The target is a MOSC domain-containing protein from Burkholderiales.

Target sequence: MAVIRALFVYPVKSCGAIALDRAQLDAKGLPWDRHWMVVDESGRFVSQREIAAMARIVPAFVEHGVRLTMTGADAPLDLSFTPRGNEARVQVTVWKDTFEALDEGDEAAQWFSQALGVAVRLVRFAPDVTRLASKTWTNDEDVPTQFADGFPLLVTSEASLADLNARLAAKGASPVPMSRFRPNIVVDGSDAFDEDFIDTLSIDGSDIVLRFAKPCARCPITTIDQRTGERDAQWPAEPLDTLAVFRADPRVDGGLTFGQNAMVVAGAGERLAVGAQAQWEYRFEE

Starting minibinder sequence: MLFKQLLRLYDKIVPEGEEPTPETLEEFGKKAEEVAKELGYPDVPPAFYIDRVVKLREKLEKAKKQ

Computed backbone of the complex, before any changes:
């Protein structure tokens, strides 16, 4: 039996999180998750890999949108949930995907350029654009997402984090918080790394069913403290160095895995809440 | 096919009902690397195979007792 321990959304890709007590689940994942993205002049996304300070951009929901703040910035930036209707359309690139997005305008561009110290712009996901997860991992099902790396949801486990932190402690390193992994859904009640064997997670009292579709290979963003934007001076490559010992998965080209990319297979439109109980079904065939 | 083959390999080295030892886990890890290489997978540390296959068999054995 699993329990939902936490829910998070990241309205701007690579920026801070909003913790939620409950959220309406939709085929594209949790509300407003990775709905906005910072791009350079060529339309390529910008992330904490290039600018760790993006971790310090803090979102909060306000009545009609998302307010962004950053220590050291002169004023907040308010983003509206509703597009203006006259946005320029621009070509953007996320990894291997190139598609149109809506330019958020000069105010947002100036705010982000000043906050990050480089010339950038902000885009939002266009309502008429469809971006799908790789069909290789979804059994040819259409799985929409917005500006996420490849899937609408990332699920991580408290038991898996505890195992990782025990390994860090054994070598004298400080524990890492779950925020290093930037999950959407945190579960508890399983064995460490059970998510490797889980096919589906069914939420009690609802029709919600999630499929765990692909092990999540972790990148150097996990070495960045999500509150400060800094790496640990003594252990600047943790937790990746420790994951490298036992989590290099050949099915994702030796990627160092933590958590599962997930998709909604039933119950879109229903509410997911912290504290909900869930049942899993294992997949033992591969 | 990878984990089915690795599970069969593990069953030969550590038969059902027996507990693994450091020596049998090391043997399994080395042979698991060879099996994965023959199937075309990239080289990864054998600890991944040990951790995953030991857990896989434990979960399958628990499911049989239901």
């Amino acid at each position: 039996m699993a329990v939902i321990r936490a829910l998070f959304v990241y309205p701007v890709k690579s920026c801070g999180a909003i913790a939620l007590d409950r959220a309406q689940l939709d085929a594209k994942g949790l509300p407003w998750d990775r709905h906005w993205m910072v791009v350079d002049e060529s339309g390529r996304f910008v992330s904490q890999r290039e600018i760790a300070a993006m971790a310090r951009i803090v979102p909060a929901f306000v009545e009609h949108g998302v307010r962004l703040t950053m220590t050291g910035a002169d004023a907040p930036l308010d983003l509206s949930f509703t597009p203006r209707g006259n946005e320029a359309r621009v070509q953007v690139t996320v990894w291997k995907d190139t598609f149109e997005a809506l330019d958020e305008g000069d105010e947002a561009a100036q705010w982000f350029s000043q906050a990050l110290g480089v010339a950038v712009r902000l885009v939002r996901f266009a309502p008429d654009v469809t971006r799908l997860a790789s069909k290789t991992w979804t059994n040819d099902e259409d799985v929409p997402t917005q500006f996420a790396d490849g899937f609408p949801l990332l699920v991580t486990s408290e038991a898996s984090l505890a195992d990782l932190n025990a390994r860090l402690a054994a070598k004298g390193a400080s524990p890492v918080p779950m925020s290093r992994f930037r999950p959407n859904i945190v579960v508890d009640g399983s064995d460490a790394f059970d998510e490797d064997f889980i096919d589906t997670l069914s939420i009690d009292g609802s029709d919600i069913v999630l499929r765990f579709a692909k092990p999540c290979a972790r990148c150097p963003i996990t070495t960045i403290d999500q509150r400060t934007g800094e790496r640990d001076a003594q252990w600047p490559a943790e937790p990746l160095d420790t994951l490298a010992v036992f989590r290099a998965d050949p099915r994702v080209d030796g990627g160092l895995t933590f958590g599962q990319n997930a998709m909604v297979v039933a119950g879109a439109g229903e509410r997911l809440a912290v504290g909900a109980q869930a049942q899993w079904e294992y997949r033992f065939e591969e | 096919m990878l984990f089915k083959q690795l599970l069969r390999l593990y069953d030969k080295i550590v038969p059902e009902g027996e507990e693994p030892t450091p020596e049998t886990l090391e043997e399994f890890g080395k042979k698991a690397e060879e099996v994965a290489k023959e199937l075309g997978y990239p080289d990864v540390p054998p600890a991944f195979y040990i951790d995953r296959v030991v857990k896989l068999r434990e979960k399958l054995e628990k499911a049989k007792k239901q």

All structures and effects on binding are computed predictions, untested by experiment.

The Y41F+R52Y mutant is predicted to bind the target more strongly than the starting design. Binder loop position 41 rests on target Pro250 with either ring. In helix 3, Arg52 hydrogen-bonds to the target backbone at Asp196 and Glu286 but sits near the like-charged target Arg251. Tyr52 gives up those bonds, stays against target Asp196 and Phe197, and both touches and hydrogen-bonds to Arg251. Binder Lys55 loses its bond to the backbone of target Ala192. Relief of charge repulsion may explain the gain, although neither change is tested alone. This mutant becomes the baseline.

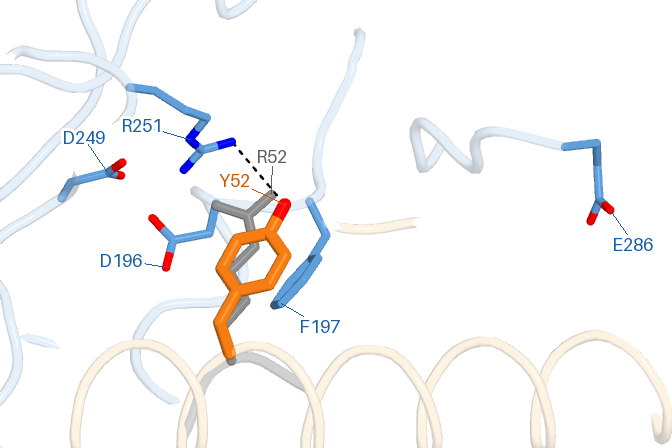
R52Y near target Asp196, Phe197 and Arg251, with the old side chain in gray, the new one in orange and target residues in blue. In every panel, a dashed line is a polar contact in that particular model; the text follows the consensus of the predictions, so the two can differ.

What L60F does to predicted binding, relative to the baseline, is reduce it sharply. Binder Leu60, in helix 3, lies against target Phe284, whereas the mutant has no reliable placement on the target. The larger, more rigid ring may not fit where leucine does.

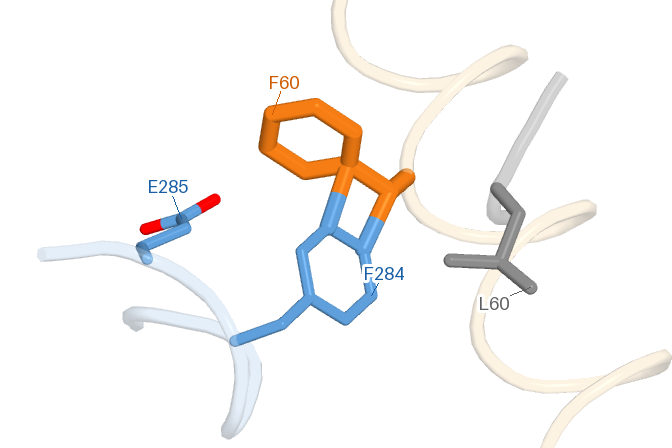
L60F beside target Phe284 and Glu285.

Carrying K59L, the modeled complex appears about as stable as the baseline. Leucine preserves this helix 3 position's contacts with target Phe197, Tyr282 and Phe284, but cannot form the lysine's salt bridges to target Asp191 and Asp194. Binder Lys62 and Lys55, respectively, take over those partners, which probably offsets the loss. The change is not carried forward.

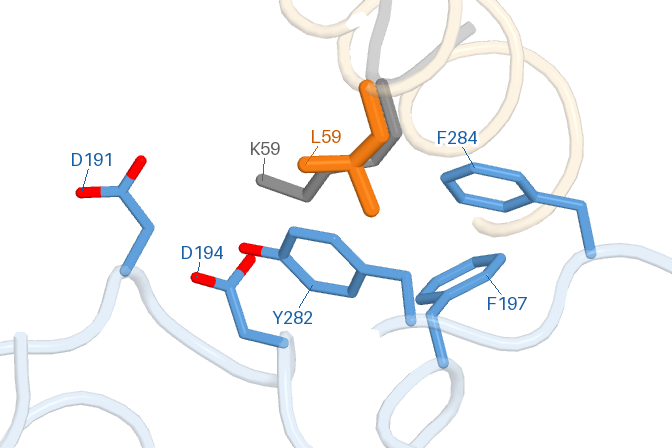
K59L among target Asp191, Asp194, Phe197, Tyr282 and Phe284.

When introduced into the baseline, F48Y severely impairs predicted binding. Binder Phe48, in helix 3, nestles along the target segment from Phe246 to Pro250, and with tyrosine no dependable binding mode emerges. The only addition is a hydroxyl, which suggests that the site lacks either room or a hydrogen-bond partner for it.

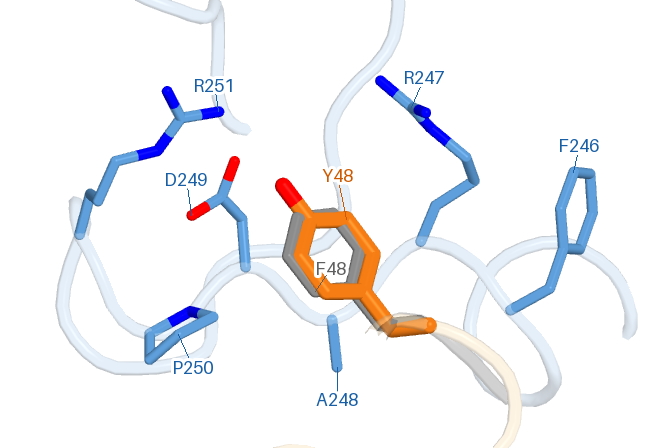
F48Y laid onto the baseline pose, beside target Phe246 through Arg251.

For V44L, the computed verdict on binding is strongly unfavorable. Val44, in the binder loop, touches target Ala248 and Pro250, while Leu44 keeps only Pro250. The binder shifts and makes new contacts elsewhere, but its Phe41 and Pro42 come away from target Pro250. The longer side chain seems to unseat the loop.

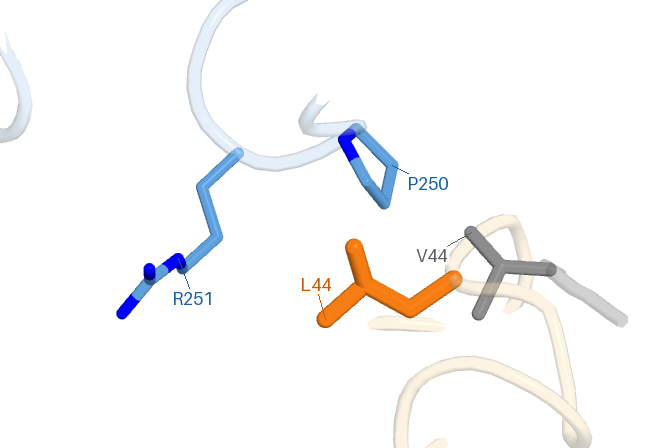
V44L near target Pro250 and Arg251, with the baseline binder laid onto the new pose.

The P42N+V44F mutant seems, in the model, to bind far less strongly than the baseline. Binder Pro42 meets target Pro250 and Asp253, but Asn42 finds no lasting partner, and Phe44 trades target Ala248 for Arg251. The binder moves, drawing its Ala47 and Phe48 off target Phe246. Extra bulk at position 44 may again be responsible, though loss of the rigid proline could also contribute.

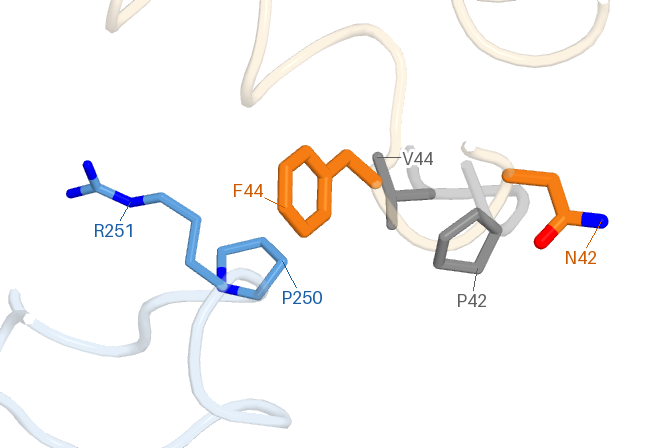
P42N+V44F near target Pro250 and Arg251, with the baseline binder laid onto the new pose.

The expected effect of L56N+A63V is to reduce binding relative to the baseline. In helix 3, Leu56 spans target Phe197 and Phe284, whereas Asn56 reaches only Phe197. Val63 settles against Phe284, which Ala63 only grazes. That added contact apparently fails to make up for a polar amide at an aromatic patch, but the two effects cannot be separated.

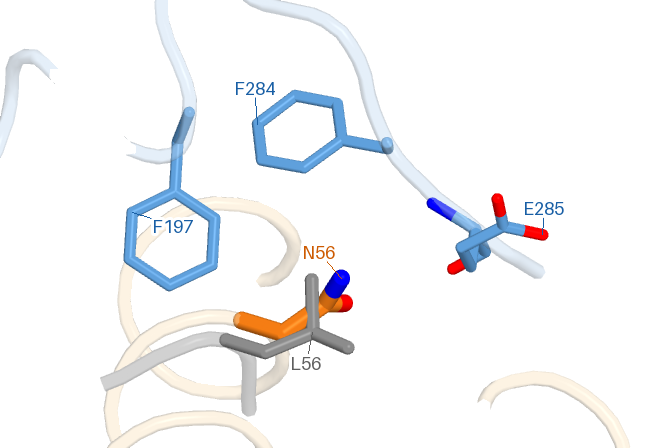
L56N with target Phe197, Phe284 and Glu285.

With Y49L, the predicted complex appears much less stable than the baseline. Tyr49, in helix 3, leans on target Pro250, while Leu49 has no consistent contact with the target. Binder Pro42 also leaves target Pro250 and Asp253, and binder Val44 leaves target Ala248. Aromatic rings stack well on proline, and this one may help hold the neighboring loop in place.

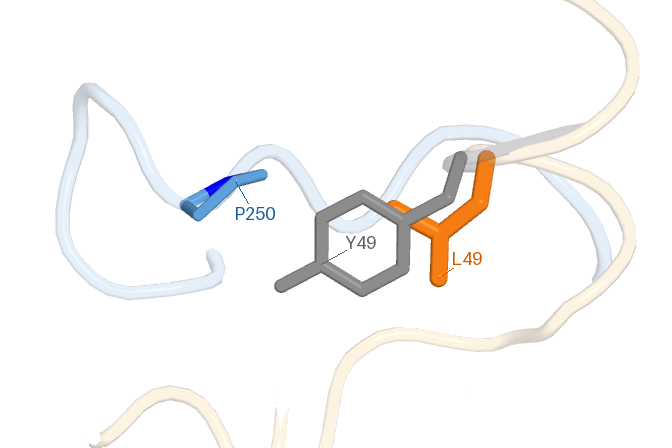
Y49L beside target Pro250.

Introducing V44F+K59N greatly impairs computed binding, leaving no well-defined arrangement of the complex. The changes replace binder Val44, which fits against target Ala248 and Pro250, and binder Lys59, which pairs with target Asp191 and Asp194. Since K59L tolerates losing those salt bridges, bulk at position 44 is a plausible cause. However, asparagine also lacks the long nonpolar surface that lysine and leucine offer the target's aromatic rings.

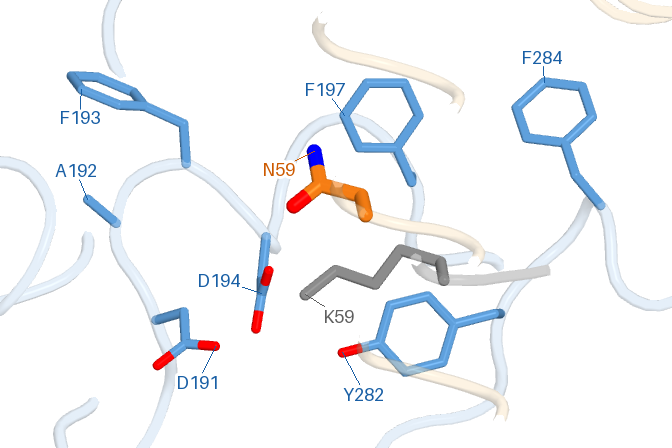
K59N among target Asp191, Asp194, Phe197, Tyr282 and Phe284.

For K4W+P42L, the binding prediction is highly unfavorable. Lys4, in helix 1, only brushes target Glu286, whereas Trp4 lies along target Phe284 to Glu286 and adds hydrogen bonds. In the binder loop, Leu42 retains target Asp253 but loses Pro250. The local gains do not explain so large a drop. Losing the shape that Pro42 gives the loop might, though neither change is isolated.

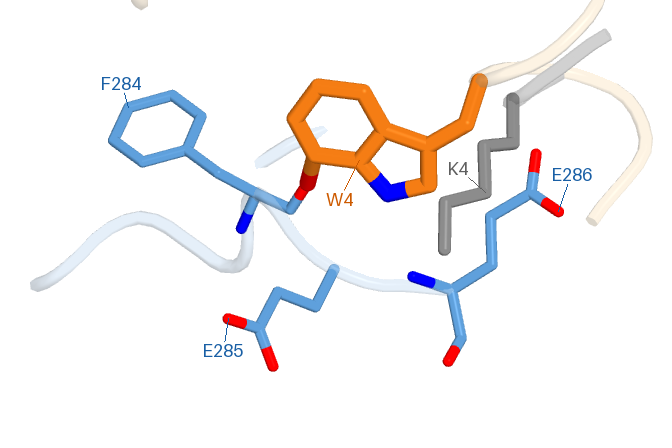
K4W alongside target Phe284, Glu285 and Glu286.

The F48H mutant is predicted to bind far more weakly than the baseline. The fit of binder Phe48 along target Phe246 to Pro250 gives way to a complex too uncertain to interpret. Histidine is aromatic but smaller and more polar, so together with F48Y this points to a preference for a wholly nonpolar ring.

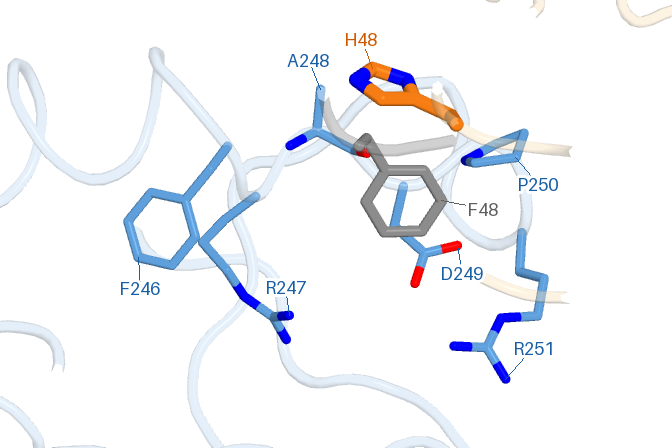
F48H beside target Phe246 through Arg251.

What D51E does to modeled binding, relative to the baseline, is improve it. Asp51, in helix 3, forms a salt bridge with target Arg167. Glu51 keeps that bridge and also touches target Phe246, probably because its extra methylene adds reach and nonpolar surface. Elsewhere, binder Lys55 regains its hydrogen bond to the backbone of target Ala192, and binder Met1 meets target Glu286. D51E joins the baseline.

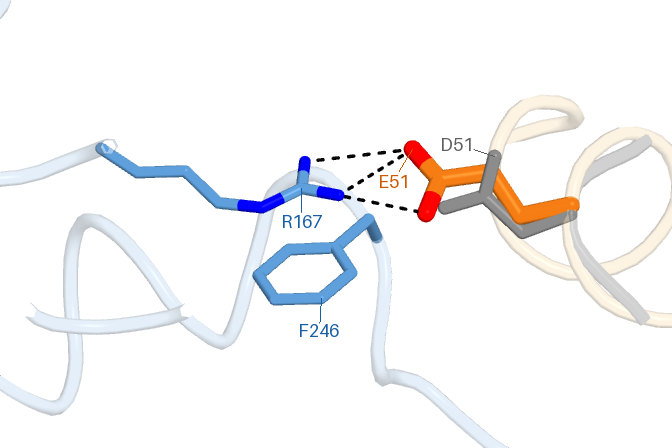
D51E with target Arg167 and Phe246.

Carrying F41M+F48V, the computed complex appears far less stable than the new baseline. Binder Met41 fails to hold the contact that Phe41 makes with target Pro250, and Val48 retains only Pro250 from the segment that Phe48 covers. The binder repositions, and its Pro42 and Val44 lose contacts as well. Valine is probably too small for position 48, although F41M may share the blame.

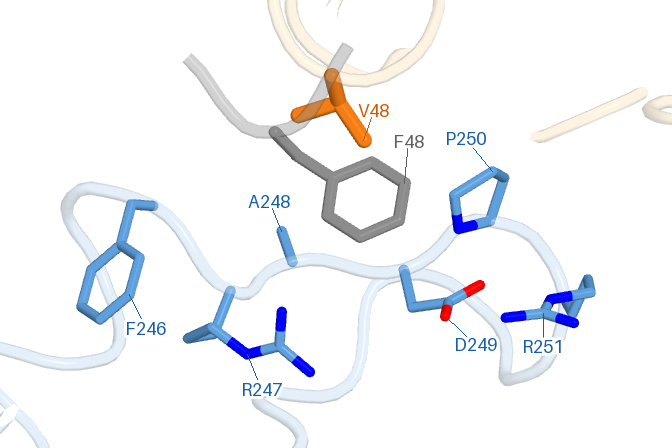
F48V beside target Phe246 through Arg251.

When added to the baseline, E51T+Y52E is expected to impair binding severely, and no trustworthy bound structure results. Threonine cannot reproduce the salt bridge from binder Glu51 to target Arg167. Glu52 removes the ring that meets target Phe197 and Arg251, and would bring a negative charge near target Asp196. Either change could account for the loss.

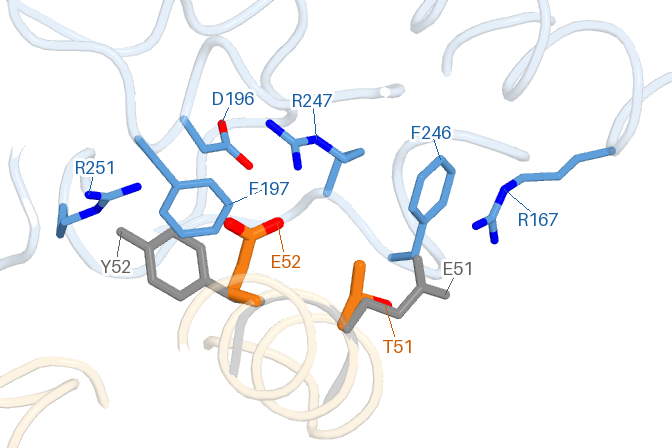
E51T+Y52E laid onto the baseline pose, near target Arg167, Asp196, Phe197, Phe246 and Arg251.

The best design overall carries Y41F+D51E+R52Y and is predicted to bind better than the starting design, through a well-defined interface.

Final sequence: MLFKQLLRLYDKIVPEGEEPTPETLEEFGKKAEEVAKELGFPDVPPAFYIEYVVKLREKLEKAKKQ

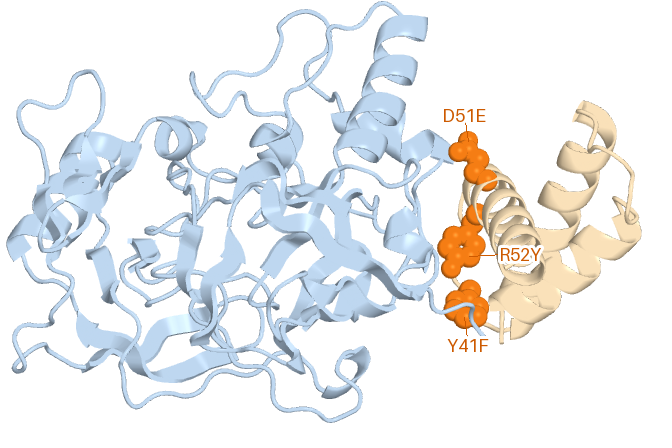
The final complex, with the target in pale blue, the binder in pale orange and the side chains of Y41F+D51E+R52Y as orange spheres.

The predictions favor a binder that closely fits the target segment from Phe246 to Arg251. Binder Phe48 lies along it, while Phe41, Pro42, a compact Val44 and an aromatic Tyr49 gather around target Pro250. Leucines at binder positions 56 and 60 suit the patch formed by target Phe197 and Phe284. The models also favor glutamate at position 51, reaching target Arg167 and Phe246, and, in combination with Phe41, a neutral tyrosine at 52 beside target Arg251. Position 59 accepts lysine or leucine, with nearby binder lysines able to supply the salt bridges. The predictions argue against polar or smaller side chains at 48, added bulk at 44 or 60, and loss of the ring at 49. Combined changes also caution, less conclusively, against replacing Pro42, making position 56 polar, or moving the negative charge from 51 to 52.